# Substitutions in a minibinder against a phage tail assembly protein

The target is a phage tail assembly protein from Eubacteriales.

Target sequence: MQKIKINGKEYNISFNFGVIKRVTKECNCTTPEMIAKLSEGDLDIISSVLYHGIKPNHPDFEQKEVDALSLVELFASFNTIGQLMNNSMPKADTSKKTPKKKK

Starting binder sequence: SRFMDAFIVYLQVVLNINRYKGGDITLKQSQDFLRRHLKLLQDAEQLFLDIAAGKGKKDLADAKKLNLSKAEAQILADYVRDQGGKVDDVLN

This is the structural model for those sequences.
């Protein structure tokens, strides 16, 4: 769990299985596609991650708050998203993916 | 646009460094990626520094369309510079 500032207000943001589930459903993609789109800077995925990552911690948080991000706040959110993914790696029901052995 | 390029390269670098630190990619993989993106990251920093200094007619006009002030441009330049330092740490 990390803190993020949006429109000058500080929020708690999480990136856990529940967030991944809601983001992938909202964006109609798989988890690998979500990770790929984040790495490509896809704004719809970034917006969905921010909303679903914050909403459970702040029930009054609305999508329009994400839509009103300033560029400074957007860049700051990338730092936070990067840390969240590193610290709270997506947990599939079968656990974190391990590197495949050679062929 | 230069602004979209800056946004994308910044995110790509942030995520790459965090994947390396998290063990998802090797040091060599991270270094290879960062070397390929280093010039773009430097260009992003320079873009925001120029706007903060009131330089570049076209970029200043684009900054106005994005409602980006000179003070905010300096903050963005600082964010990019800080990432540049982390890139240096990974490359050295």
């Amino acid at each position: 769990m990390q803190k993020i500032k949006i429109n000058g207000k500080e929020y708690n943001i999480s990136f856990n299985f529940g967030v991944i589930k809601r983001v992938t459903k909202e964006c109609n993609c798989t988890t690998p596609e979500m990770i790929a789109k984040l790495s490509e800077g896809d704004l719809d995925i970034i917006s969905s991650v921010l909303y679903h990552g914050i909403k459970p911690n702040h029930p009054d948080f609305e999508q329009k708050e994400v839509d009103a991000l300033s560029l400074v706040e957007l860049f700051a959110s990338f730092n936070t998203i990067g840390q969240l993914m590193n610290n709270s790696m997506p947990k599939a029901d079968t656990s974190k993916k391990t590197p495949k052995k050679k062929k | 646009s230069r602004f979209m390029d800056a946004f994308i390269v910044y995110l790509q670098v942030v995520l790459n460094i965090n994947r390396y630190k998290g063990g998802d990619i090797t040091l060599k993989q991270s270094q290879d990626f960062l070397r390929r993106h280093l010039k773009l990251l430097q260009d992003a920093e320079q873009l925001f520094l120029d706007i903060a200094a009131g330089k570049g007619k076209k970029d200043l006009a684009d900054a106005k369309k994005l409602n980006l002030s000179k003070a905010e441009a300096q903050i963005l330049a600082d964010y990019v510079r800080d990432q540049g330092g982390k890139v240096d740490d990974v490359l050295n």

All structures and outcomes described here come from computational prediction, and none has been measured experimentally.

## L66I/Y79M

The L66I/Y79M mutant is predicted to bind about as well as the starting design, which remains the incumbent. In binder helix 4, methionine keeps the tyrosine's packing against target F75 and A76, suggesting that a flexible nonpolar chain can stand in for the ring. In helix 3, isoleucine only grazes target L71, against which L66 packs.

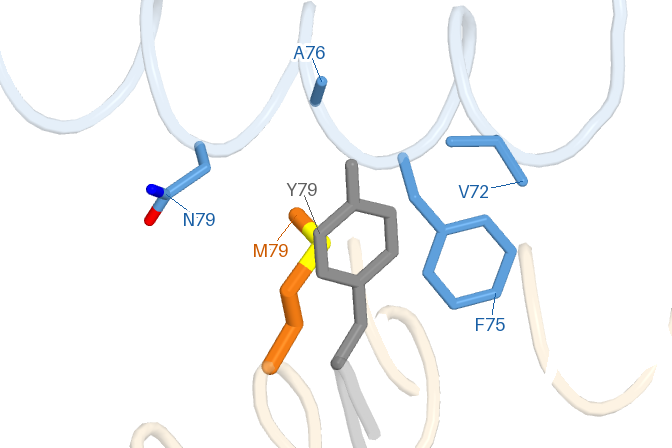
Y79M beside target V72, F75, A76 and N79, with the old side chain in gray, the new one in orange and target residues in blue. Here and below, any dashes link polar atoms that lie close in one sampled model; the description keeps to bonds found in a majority of the models.

## I75V

I75V leaves the modelled interaction essentially unchanged and is not retained. Shortening this helix 4 side chain by one carbon reduces its packing against target V72 to a marginal contact, so close packing here appears dispensable.

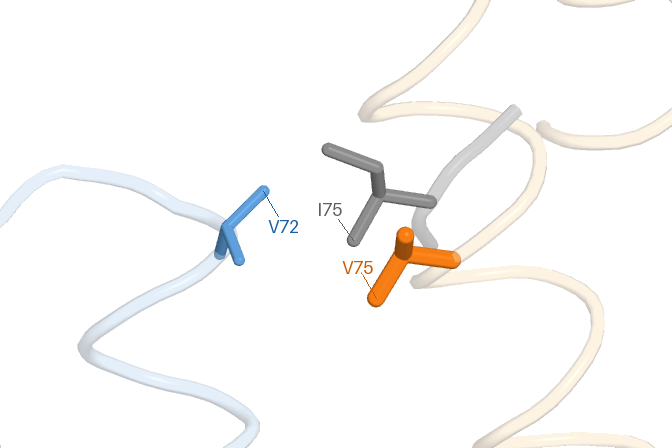
I75V next to target V72.

## L11A/D24M

L11A/D24M is predicted to stabilize the complex greatly and becomes the incumbent. In binder helix 1, L11 lies against target G41, I46 and F78, whereas alanine reaches only F78. Its neighbors gain contacts: binder F7 meets target I46, and binder V14 and L15 meet target F78. Binder Y10 and L66 lose their packing against target F78 and L71, respectively.

The smaller residue may let helix 1 settle more snugly onto this nonpolar surface. In the following loop, M24 packs against target M89, which aspartate only brushes, so this mutant alone cannot apportion the gain.

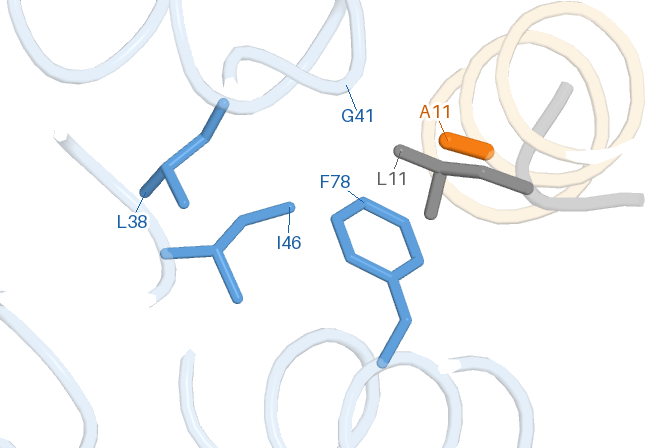
L11A among target L38, G41, I46 and F78.

## M24D

The reversion M24D has no appreciable effect on predicted binding, and the incumbent keeps M24. Aspartate gives up the packing against target M89 and finds no lasting partner. Because this mutant differs from the starting design only by L11A, it identifies the alanine as the main source of the preceding gain.

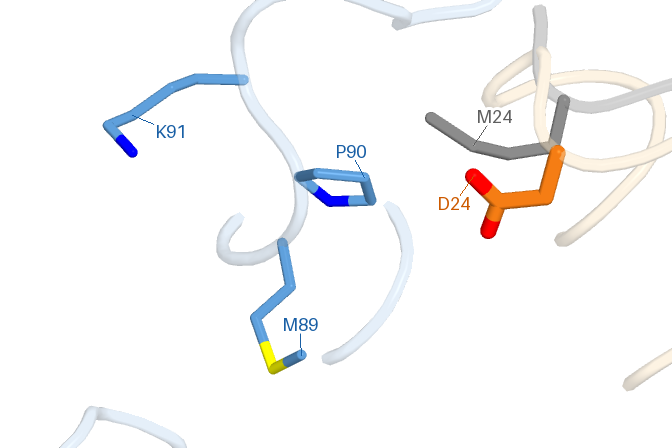
M24D near target M89, P90 and K91.

## Y79Q

Y79Q is predicted to impair binding, so tyrosine stays. Glutamine makes only glancing contacts with target V72, F75 and A76, where the ring packs against the latter two, and binder Y10 loses its packing against target N79. Given that methionine is tolerated alongside L66I, the position seems to need nonpolar bulk more than aromaticity.

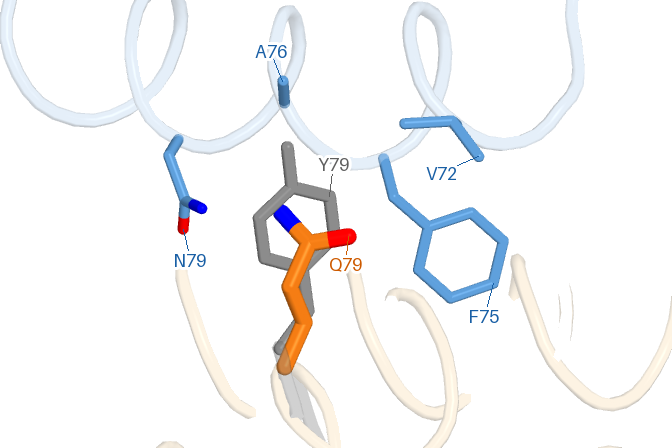
Y79Q with target V72, F75, A76 and N79.

## K21R

With K21R, the modelled interaction is about as strong as the incumbent's, and lysine is kept. Both side chains at this helix 1 position merely skim target N86, consistent with a peripheral site where one positive charge can replace another.

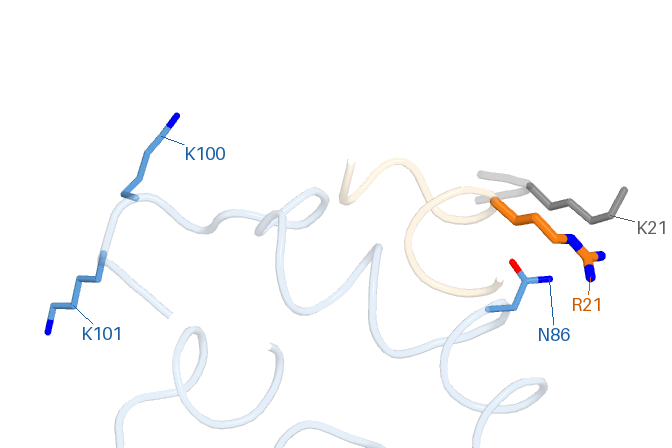
K21R with target N86, K100 and K101.

## M24Y/L76Y

M24Y/L76Y is far less likely to bind, by the model, and is discarded. The mutant cannot be placed reliably on the target, so its contacts are unknown. In the incumbent, binder M24 rests on target M89, while L76 in binder helix 4 fits against target L71, V72 and F75. A larger, hydroxyl-bearing ring may fit that nonpolar cluster poorly, but the two substitutions are not separated.

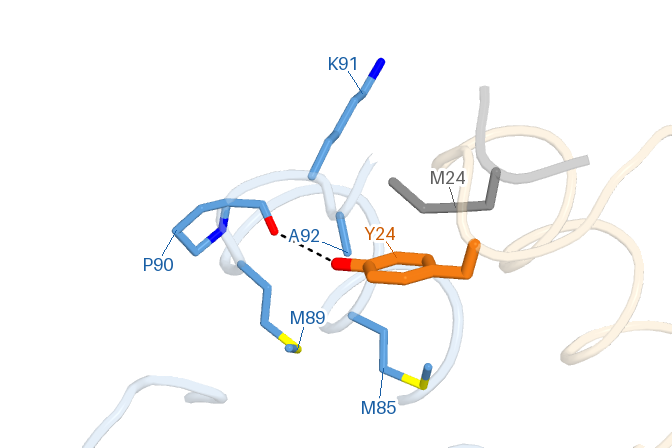
M24Y with target M85, M89, P90, K91 and A92.

## A11F/G22Q

The modelled interaction gets weaker with A11F/G22Q, and the incumbent stands. Phenylalanine reaches target L38, G41 and I46 as well as F78, and glutamine at the end of helix 1 lies against target N86. However, the binder shifts: its L66 regains target L71, but its F7, Y10 and L15 lose packing against target I46, N79 and F78, respectively. Like leucine, phenylalanine at position 11 may make contacts at its neighbors' expense, although G22Q could also contribute.

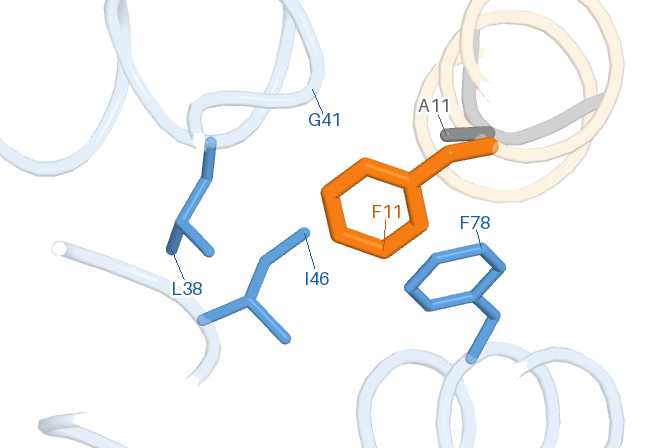
A11F among target L38, G41, I46 and F78.

## L76R

L76R is predicted to destabilize the complex severely and is not carried forward. No dependable bound arrangement emerges. Leucine at this position contacts target L71, V72 and F75, none of which can offset a charge, so burying a long, cationic arginine there is probably costly.

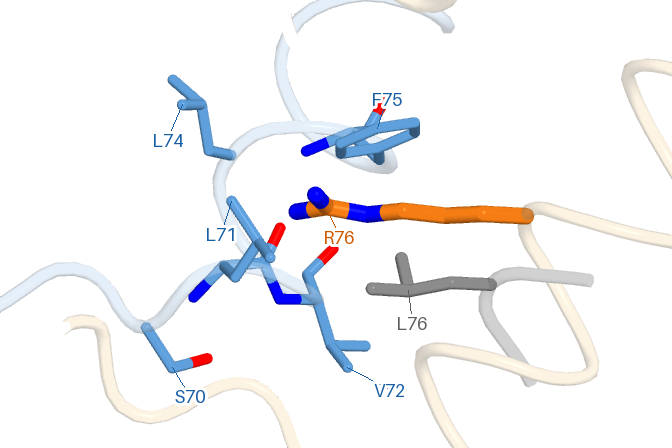
L76R, laid onto the incumbent's pose, with target S70, L71, V72, L74 and F75.

## Y20R

Y20R is predicted to improve binding and joins L11A/D24M in the incumbent. Neither tyrosine nor arginine at this helix 1 position makes a persistent contact with the target, and elsewhere binder L68 loses its packing against target L71. The contacts do not explain the gain.

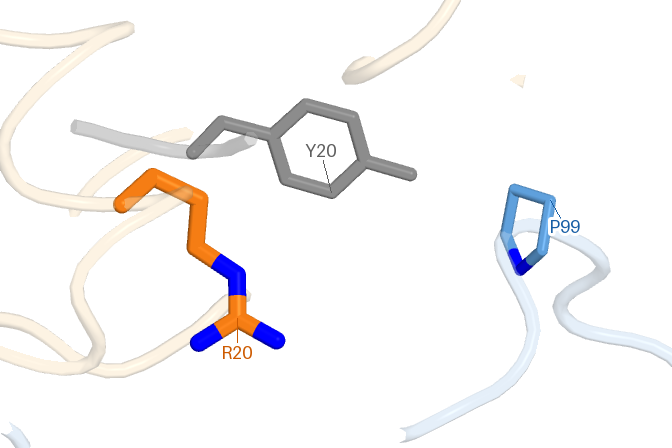
Y20R with target P99.

## L76Q

The L76Q mutant is predicted to bind far worse than the new incumbent and is dropped. Its position on the target is uncertain. Glutamine is uncharged and closer to leucine in size, so charge and bulk alone are unlikely to account for the losses at position 76. Together with the arginine and tyrosine mutants, this suggests that target L71, V72 and F75 favor a fully nonpolar partner of moderate size.

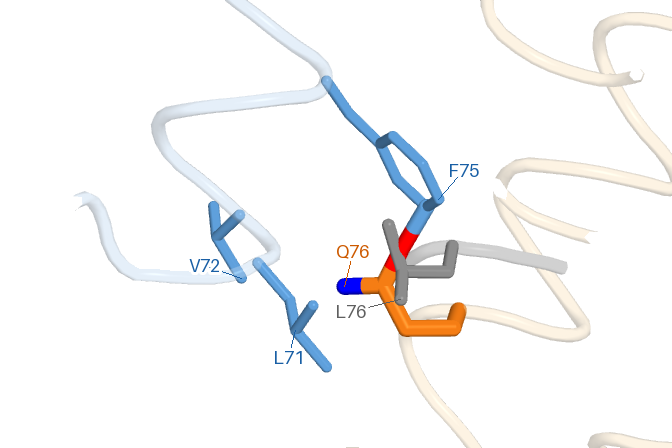
L76Q beside target L71, V72 and F75.

## A11G

A11G makes the modelled interaction much weaker, and alanine is retained. Without the methyl group, position 11 scarcely reaches target F78, and binder F3 loses its packing against target L71. Glycine also favors helices less than alanine does and may loosen helix 1. The position thus appears to need a side chain, but a small one.

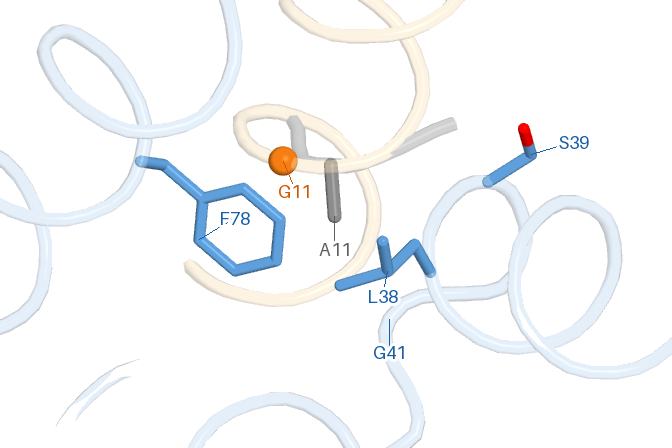
A11G with target L38, S39, G41 and F78.

## F7H

By the model, F7H is much less likely to bind, and the incumbent is unchanged. From binder helix 1, F7 packs into a hydrophobic patch formed by target I46, L74, F75 and F78, whereas the histidine mutant yields no trustworthy complex. A smaller, polar ring would presumably fill the patch less well and bury its nitrogens without hydrogen-bond partners.

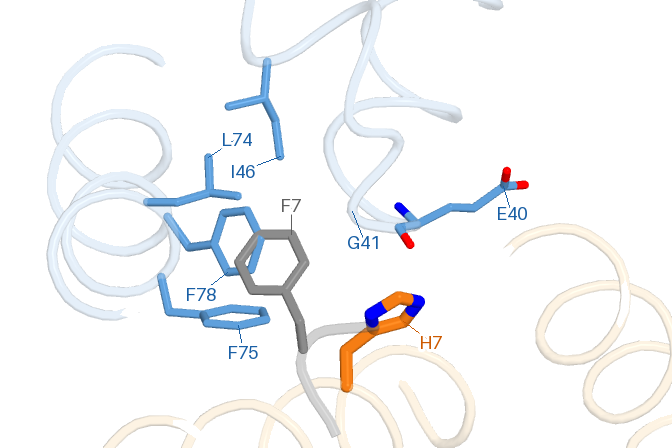
F7H among target I46, L74, F75 and F78.

## A6S

A6S is predicted to impair binding severely and is set aside. In helix 1, A6 makes only faint contact with target F75, and the serine mutant has no well-defined placement. So slight a contact does not explain so large a loss. Serine may weaken the helix or bring a hydroxyl into a tight nonpolar space.

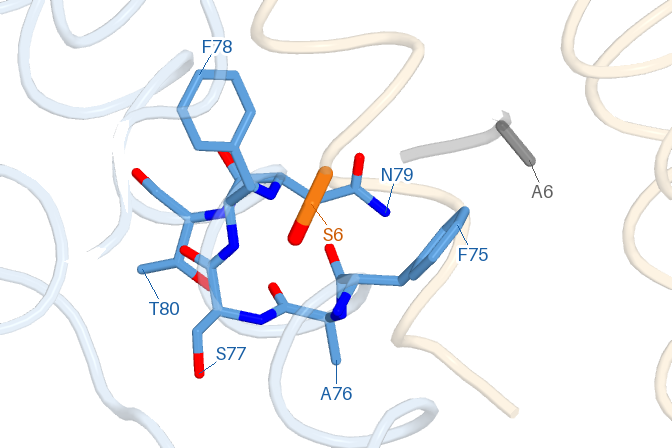
A6S, laid onto the incumbent's pose, with target residues F75 through T80.

## L68G/E72G

L68G/E72G greatly weakens the modelled interaction, and neither substitution is kept. In the incumbent, loop residue L68 lightly contacts target L71 and V72, and E72 in binder helix 4 packs against target V72. The glycines retain only traces of these contacts, and the backbone hydrogen bond from binder G22 to target N86 disappears.

New packing of binder L66, N67 and I75 against target L71, S70 and V72, respectively, does not compensate. Two glycines may make the loop and the start of helix 4 too flexible, though their individual effects are unknown.

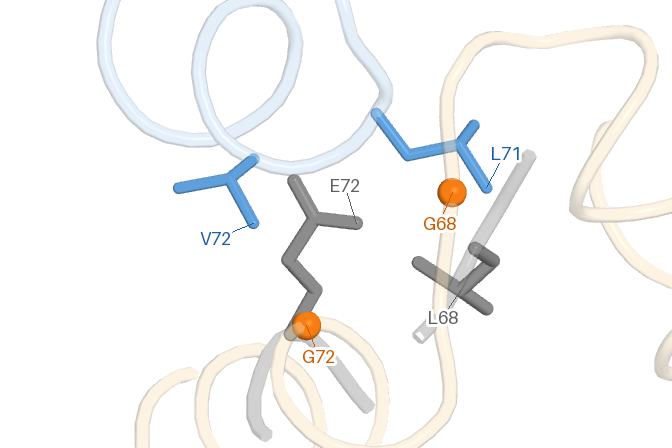
L68G/E72G beside target L71 and V72.

## F3I

The F3I mutant is predicted to bind better and becomes the incumbent. Near the start of helix 1, isoleucine only grazes target L71, against which phenylalanine packs. Meanwhile, binder L68 recovers its packing against that same leucine, and binder Y79 gains target V72. Removing the ring may give these residues room to approach the target.

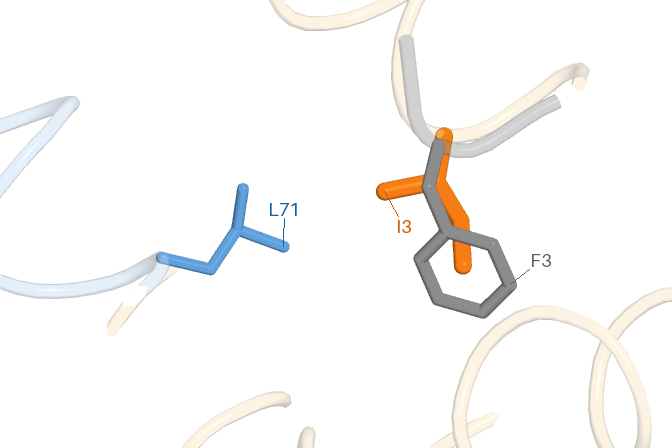
F3I next to target L71.

## R20F/Q83S

R20F/Q83S is predicted to destabilize the complex greatly, so the incumbent holds. Binder position 20 has no sustained target contact with either side chain, while serine at position 83 in helix 4 loses glutamine's light contact with target N79. These contacts hardly account for the loss. It agrees with the earlier preference for arginine over an aromatic residue at position 20, but Q83S may share responsibility.

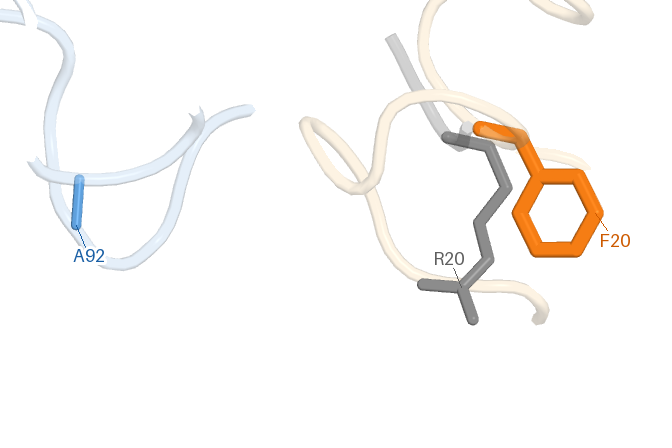
R20F with target A92.

## F3I/L11A/Y20R/D24M

The best design of the series carries F3I/L11A/Y20R/D24M. It is predicted to bind far better than the starting design, and its interface is modelled with confidence.

Final binder sequence: SRIMDAFIVYAQVVLNINRRKGGMITLKQSQDFLRRHLKLLQDAEQLFLDIAAGKGKKDLADAKKLNLSKAEAQILADYVRDQGGKVDDVLN

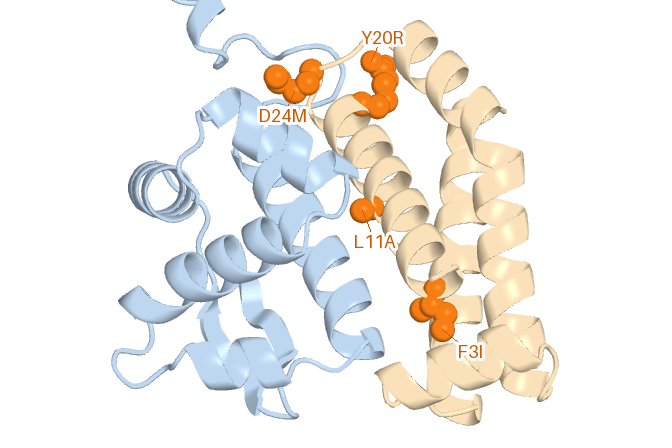
The whole final complex, with the target in pale blue, the binder in pale orange and the side chains that differ from the start as orange spheres.

The predictions favor a largely nonpolar interface built on binder helices 1 and 4. Helix 1 needs a hydrophobic ring at F7, facing target L43, I46, L74, F75 and F78, and a small alanine at position 11, which shares target F78 with binder V14 and L15. Binder Y10 and F48 also cover target F75, and binder N18 and the G22 backbone engage target N86, although none of these four is varied alone. In helix 4, the model favors leucine at position 76 against target L71, V72 and F75, and a large, mostly nonpolar side chain at position 79.

At the binder's periphery, isoleucine is preferred to phenylalanine at position 3 and arginine to tyrosine at position 20, while K21R, M24D and I75V are tolerated. The predictions argue against polar replacements at binder positions 6, 7, 76 and 79, against either bulk or glycine at position 11, and against paired glycines at positions 68 and 72.